Designing a minibinder against 60S ribosomal protein L22-like 1

The target was 60S ribosomal protein L22-like 1 from amniotes, a paralog of the large-subunit protein L22. The binding site lay mostly in loops and combined acidic side chains with aliphatic and aromatic ones.

Target sequence: MAPQKDRKSKKSTWKFCLDLTHPVEDGILDSGNFEQFLKEKVKVNGKTGNLGNTVHIERLKNKITVTSEKQFSKRYLKYLTKKYLKKNNLRDWLRVVASDKETYELRYFQISQDEEGSESEE

Starting binder, a helical protein of 75 residues: GYSLEELLREYRQVKGKYSEEEIEELIKNPRIQEIINMLMGDFDKQKGKKVGFSPQIERFFLITAIKLYEEELAQ

Structure prediction before any mutation:
């Protein structure tokens, strides 16, 4: 007896956006360089540089869109973004903020604030 | 001292205003160098640690310092 409900409303595509508008317009961040970093670092089947037809990374204006045909978490995108900021000495200037369910935004630090686990999901 | 938001506002008013040649001439001014160092030092104090500054961030402080210097002269 095969359970036919296994296929309903199953998510098969994951899409997330990085909004880089402010730091790119200020000349603080090179969005083309960041796009290339993502293309090189995203792992598919445990391998980097293996995007093929599975993961598509597109830059339009000051936003980067990542679309995946395989499981791809929003937190994984946050991790890669933080890694990029660290390698480029921007971790003290920019933080990665969830502005929508599918969007991260890079915002400048306000010096008296940190984003260390202050948000709660209810 | 200046908050990051205040510095960004000053910077944004004049970013792209200066050519590279103009900037190279302006940074020779000892007063502009003093302002750059004060801005960077103030930021380290506010963060409570030495902050690594990328070339892009150094340019941000440089442009902002030129703006503040021009305001000094206008007094």

At the start, the binder's Tyr11, Arg12 and Lys15 gathered around target Asp26, while its Lys49 paired with target Asp92. Binder residues Leu4, Phe43, Phe53, Ile57 and Phe61 lay against target Trp93. Each variant carried mutations in the binder and was compared with its parent, the best design up to that point. All structures and binding effects here were computed, and experiments would be needed to confirm them.

Judged against the parent, Arg12 to Ile was predicted to diminish binding. Arg12, in helix 1, had formed a salt bridge with target Asp26, and the variant could not be placed reliably on the target. Isoleucine has no charge to offer a carboxylate, which plausibly explained the loss.

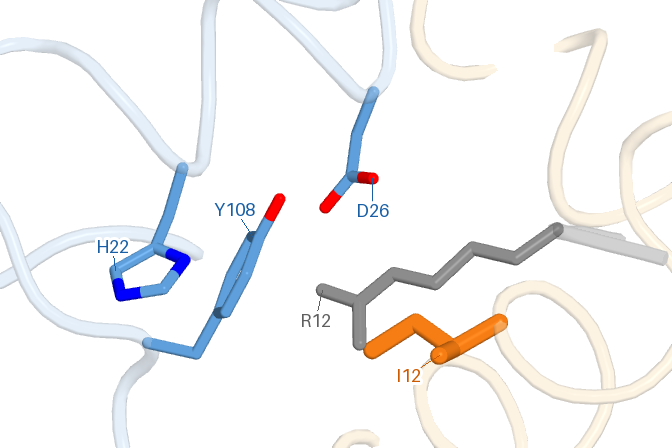
Arg12 to Ile near target His22, Asp26 and Tyr108, with the old side chain gray, the new one orange and target residues blue. Only one of the repeated predictions is pictured each time, with dashes for its possible hydrogen bonds; the text counts only contacts that most of the models share.

The variant with Gln56 to Leu and Ile57 to Val was expected to bind less avidly than the parent. Both helix 4 residues had touched target Ile28, and Ile57 also reached target Leu90 and Trp93. No dependable binding mode emerged. Valine may have underfilled this hydrophobic patch, but the two effects could not be separated.

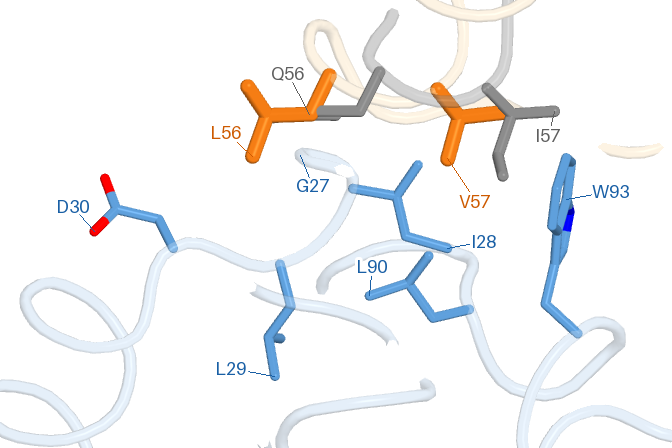
Gln56 to Leu and Ile57 to Val, with target Ile28, Leu90 and Trp93.

As modelled, Arg12 to Tyr with Val51 to Arg left the binder holding less tightly. In the parent, Arg12 paired with target Asp26 and loop residue Val51 rested on target Asp92; the variant's placement was uncertain. Removing the charge at position 12 again offered an explanation, although the bulky arginine at 51 might have contributed.

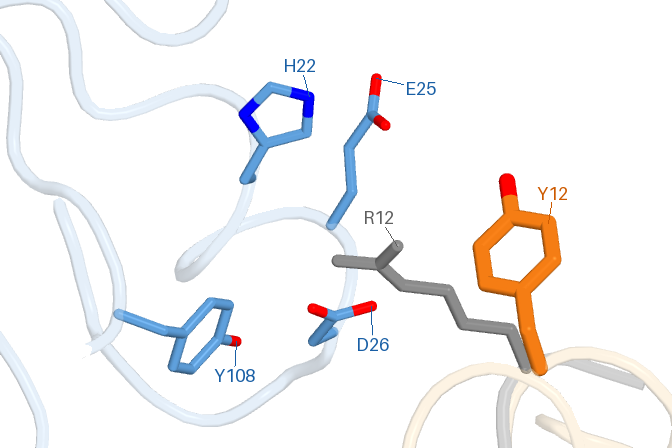
Arg12 to Tyr, overlaid on the parent's pose, near target Glu25 and Asp26.

Gln46 to Met with Leu73 to Glu gave a predicted gain in affinity, and this variant became the parent. Position 46, in helix 3, stayed against target Ile111, a partner that suits nonpolar methionine. Position 73, in helix 4, had no lasting target contact before or after. Binder Lys47 also gained a hydrogen bond to the backbone of target Asp92. Neither mutation could be credited alone.

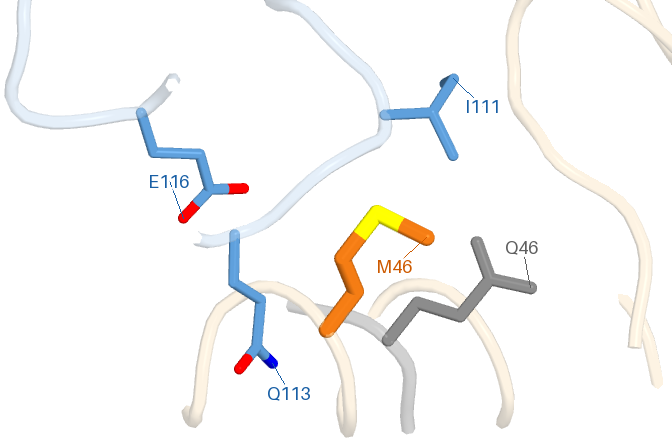
Gln46 to Met beside target Ile111, Gln113 and Glu116.

Compared with this parent, Gly1 to Gln conferred about the same computed binding and was not adopted. Neither residue at this terminal loop position engaged the target consistently.

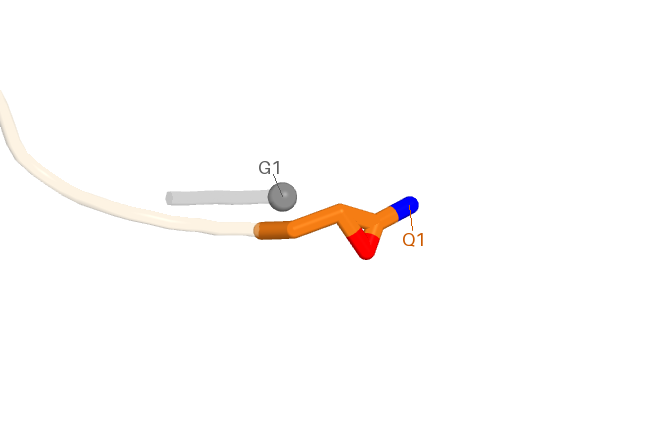
Gly1 to Gln, with no target residue near enough to draw.

The Leu8 to Ile variant was expected to bind far less avidly. Leu8, in helix 1, had leaned on target Tyr108, and the variant lacked a well-defined pose. Isoleucine is the same size but branches nearer the backbone, so shape seemed to matter here.

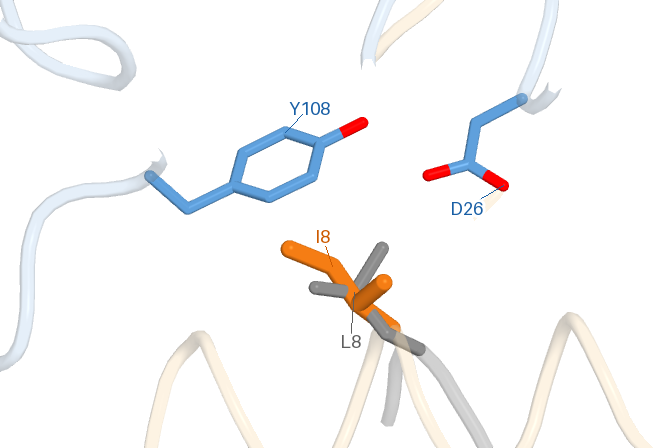
Leu8 to Ile with target Asp26 and Tyr108.

Arg12 to Met with Lys47 to Arg left predicted binding much weaker, and no clear complex was modelled. Methionine could not keep the salt bridge to target Asp26. Arginine preserved the charge of Lys47, but its broader tip may have fitted poorly where lysine had touched target Asp92 and bonded to its backbone.

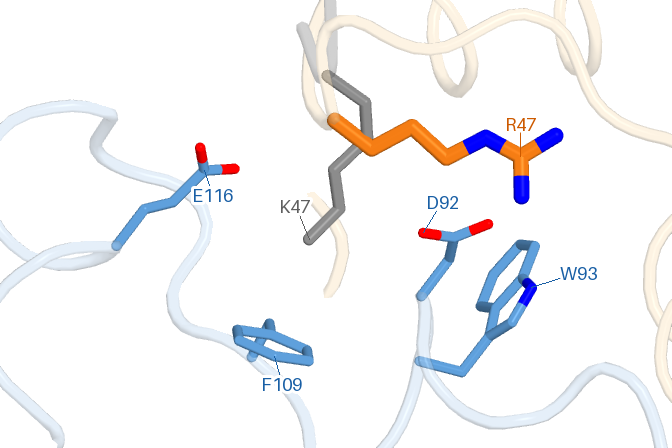
Lys47 to Arg, overlaid on the parent's pose, near target Asp92, Trp93 and Phe109.

Phe53 to Leu with Ser54 to Ile brought a predicted loss in affinity. The backbone of Phe53 had hydrogen-bonded to target Asn89, while Ser54 only grazed target Asn88, Asn89 and Leu90. The new side chains might have reshaped this binder loop, though the pose was too doubtful to tell.

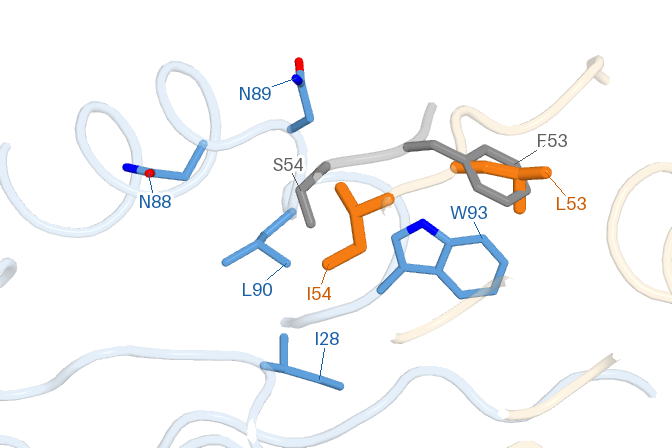
Phe53 to Leu and Ser54 to Ile near target Asn88, Asn89, Leu90 and Trp93.

Relative to the parent, Lys15 to Ala with Phe61 to Lys greatly diminished modelled binding and left the pose unresolved. Loop residue Lys15 had bonded to the backbone of target Glu25 and paired with target Asp26, which alanine cannot do. Phe61, in helix 4, had contacted target Trp93, where a charge could be costly to bury. Either change might have sufficed.

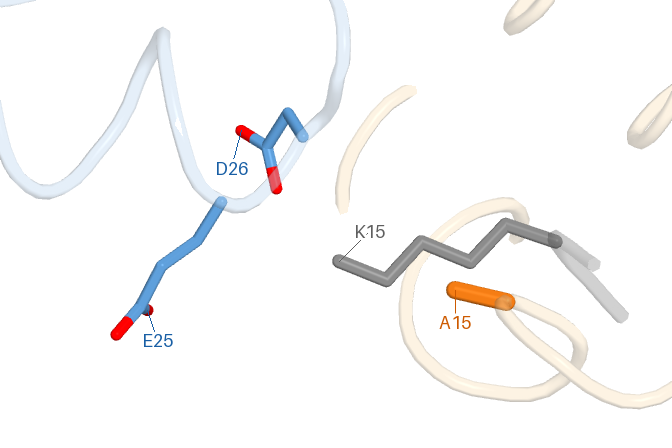
Lys15 to Ala beside target Glu25 and Asp26.

The Ile57 to Leu variant was predicted to bind less avidly than the parent. Leucine met the same target residues, Ile28, Leu90 and Trp93, so the contacts did not explain the decline.

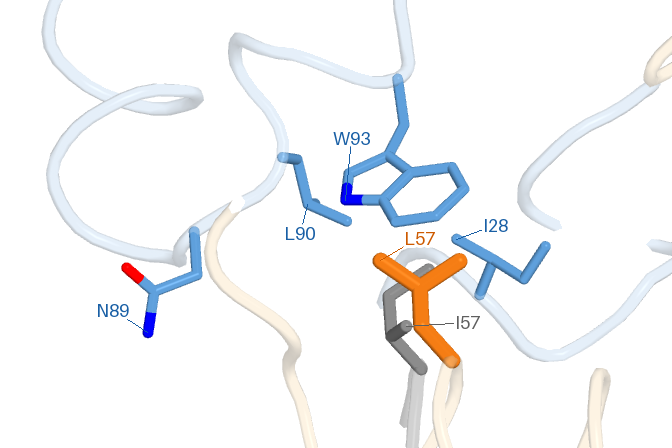
Ile57 to Leu among target Ile28, Leu90 and Trp93.

Leu4 to Met with Lys47 to Ser was expected to loosen binding greatly. Leu4, in helix 1, had sat against target Trp93, Tyr108 and Ile111, and the variant found no convincing placement. Flexible methionine may have filled that space less well, or serine may have been too short to bond to the backbone of target Asp92.

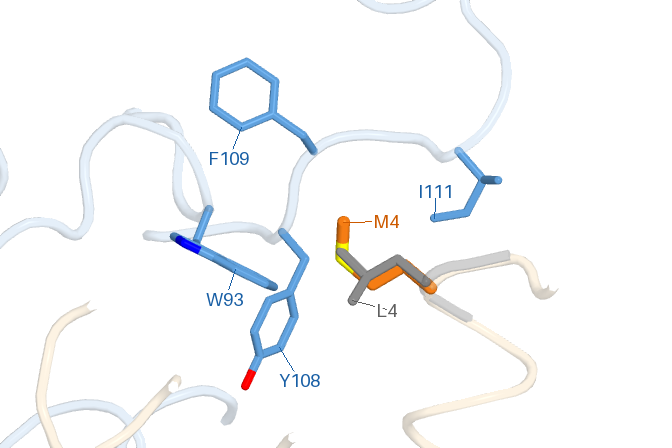
Leu4 to Met, overlaid on the parent's pose, near target Trp93, Tyr108 and Ile111.

Asp44 to Glu with Phe53 to Tyr produced a computed gain in affinity, and both were carried forward. Tyr53 kept the backbone hydrogen bond to target Asn89 and packed against target Trp93, a contact Phe53 had made at the start but lacked in the parent. Position 44, in helix 3, formed no persistent contact either way. Aromatic packing was a plausible cause, but neither mutation was tested alone.

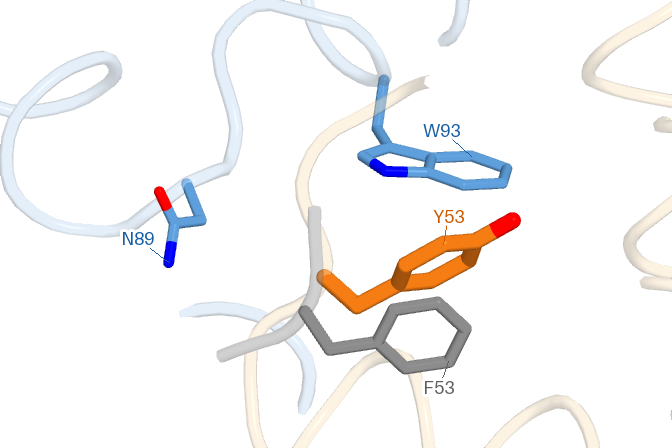
Phe53 to Tyr with target Asn89 and Trp93.

Judged against the new parent, Tyr11 to Arg sharply diminished predicted binding. Tyr11, in helix 1, had both lain against target Asp26 and hydrogen-bonded to its backbone. The variant had no reliable pose, suggesting that a positive charge could not replace the ring and hydroxyl, even beside an acid.

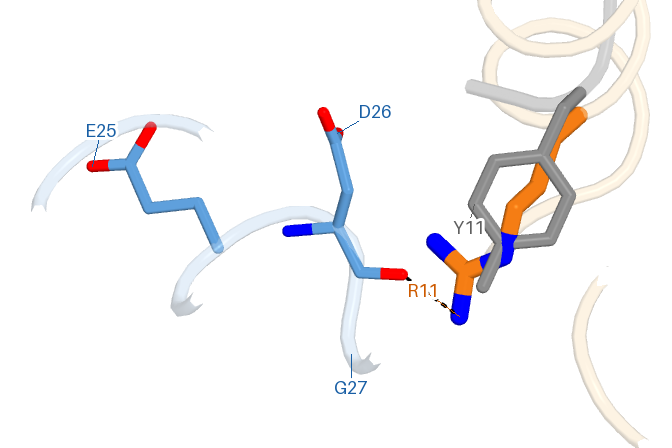
Tyr11 to Arg near target Glu25, Asp26 and Gly27.

The Phe60 to Tyr variant was expected to bind far less avidly, and its position on the target was unclear. Phe60, in helix 4, had only brushed target Ile28, too little to explain the drop. The added hydroxyl perhaps disturbed the binder's own packing.

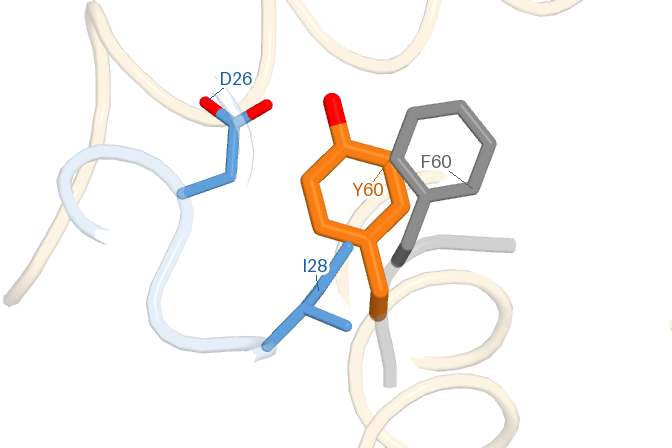
Phe60 to Tyr near target Asp26 and Ile28.

Gly1 to Gln, tried on the current parent, tightened modelled binding and was kept. Position 1 still had no stable target contact, so the interface gave no reason for the gain. Since the same mutation had been neutral earlier, the effect may have reflected the changed background or variation between predictions.

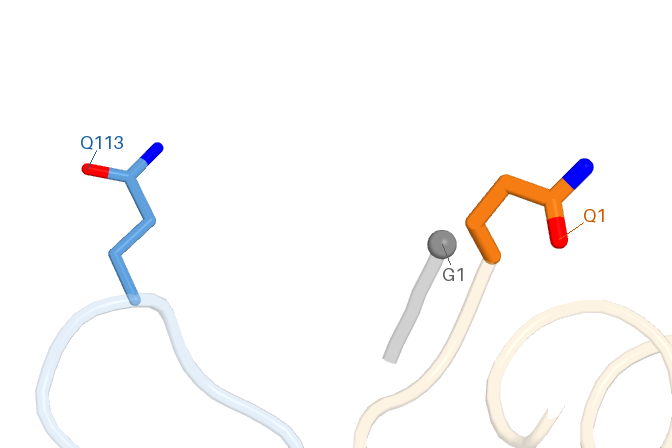
Gly1 to Gln with target Gln113.

Phe43 to Tyr yielded a predicted gain in affinity and joined the parent. Phe43, in helix 3, had contacted target Trp93 and Ile111. Tyrosine kept the first contact, lost the second and added a hydrogen bond to the backbone of target Asp92. Here a hydroxyl apparently found a polar partner while the ring stayed packed.

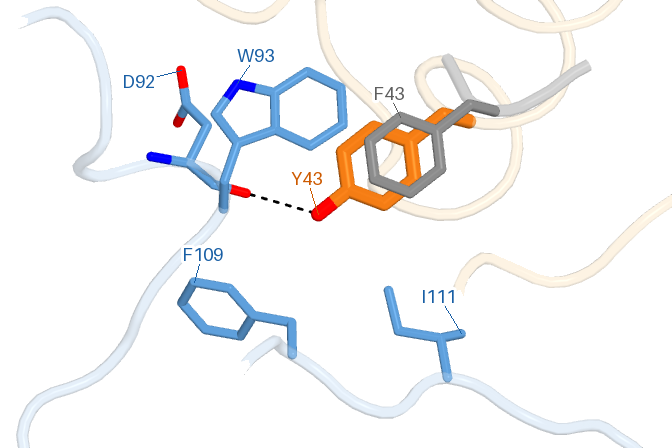
Phe43 to Tyr among target Asp92, Trp93 and Ile111.

Against that parent, Lys47 to Gln was computed to weaken binding greatly, with no trustworthy pose. By then Lys47 only skimmed target Asp92 and Phe109, so direct contacts explained little. Its charge may have helped near the acidic site, although the earlier arginine variant, confounded by a second mutation, left open whether charge was enough.

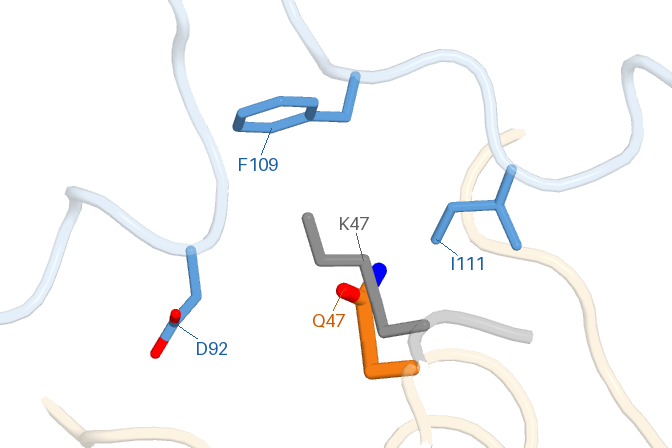
Lys47 to Gln near target Asp92, Phe109 and Ile111.

The variant with Leu4 to Arg and Leu8 to Ile was expected to bind far less avidly, and no settled complex emerged. Both leucines had met target Tyr108, and Leu4 also met target Trp93. Ile8 alone had been very unfavorable in an earlier parent, so any further cost of a charge on this aromatic patch remained unknown.

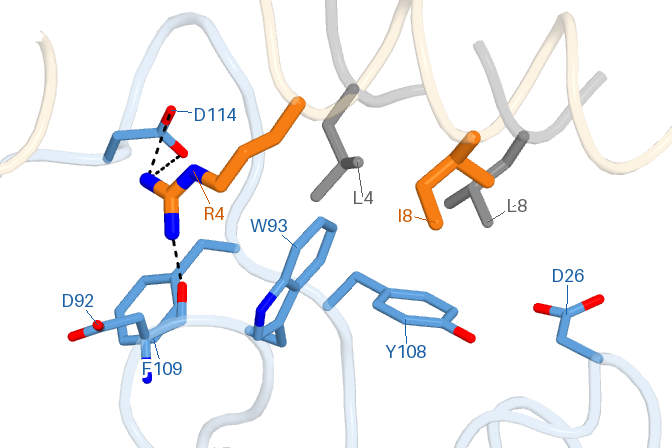
Leu4 to Arg and Leu8 to Ile near target Trp93 and Tyr108.

The best design overall carried Gly1 to Gln, Phe43 to Tyr, Asp44 to Glu, Gln46 to Met, Phe53 to Tyr and Leu73 to Glu. It was predicted to bind far better than the start, with a confidently modelled interface. That interface also included hydrogen bonds from binder Glu5 to target Gln110, and from the backbone of binder Gly52 to target Asp92 and Trp93.

Final binder: QYSLEELLREYRQVKGKYSEEEIEELIKNPRIQEIINMLMGDYEKMKGKKVGYSPQIERFFLITAIKLYEEEEAQ

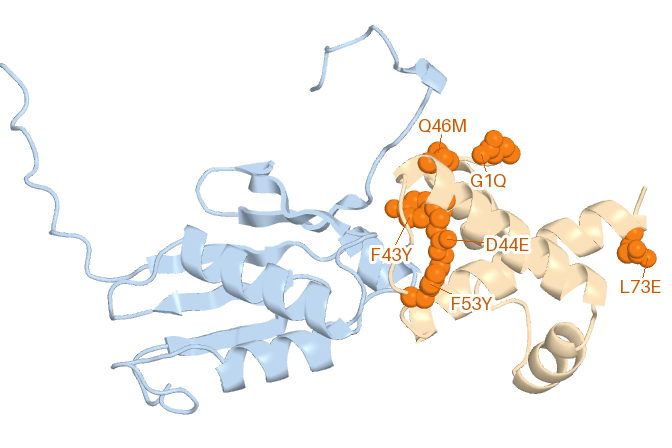
The final complex, with the target pale blue, the binder pale orange and side chains that differ from the start as orange spheres.

For this target, the predictions favored a closely fitted hydrophobic surface: binder Leu4 and Leu8 on target Tyr108, binder Ile57 across target Ile28, Leu90 and Trp93, and aromatic rings at binder positions 43, 53 and 61 around that tryptophan. Tyrosine was preferred at 43, where it reached the target backbone, while Tyr53 and Met46 were favored only as members of pairs. On the polar side, the favored designs kept Tyr11, Arg12 and Lys15 at target Asp26, and Lys47 and Lys49 near target Asp92. The predictions argued against removing the positive charge at 12 or 47, putting charges in place of packed rings or leucines, adding a hydroxyl to Phe60, or treating leucine and isoleucine as interchangeable at 8 and 57.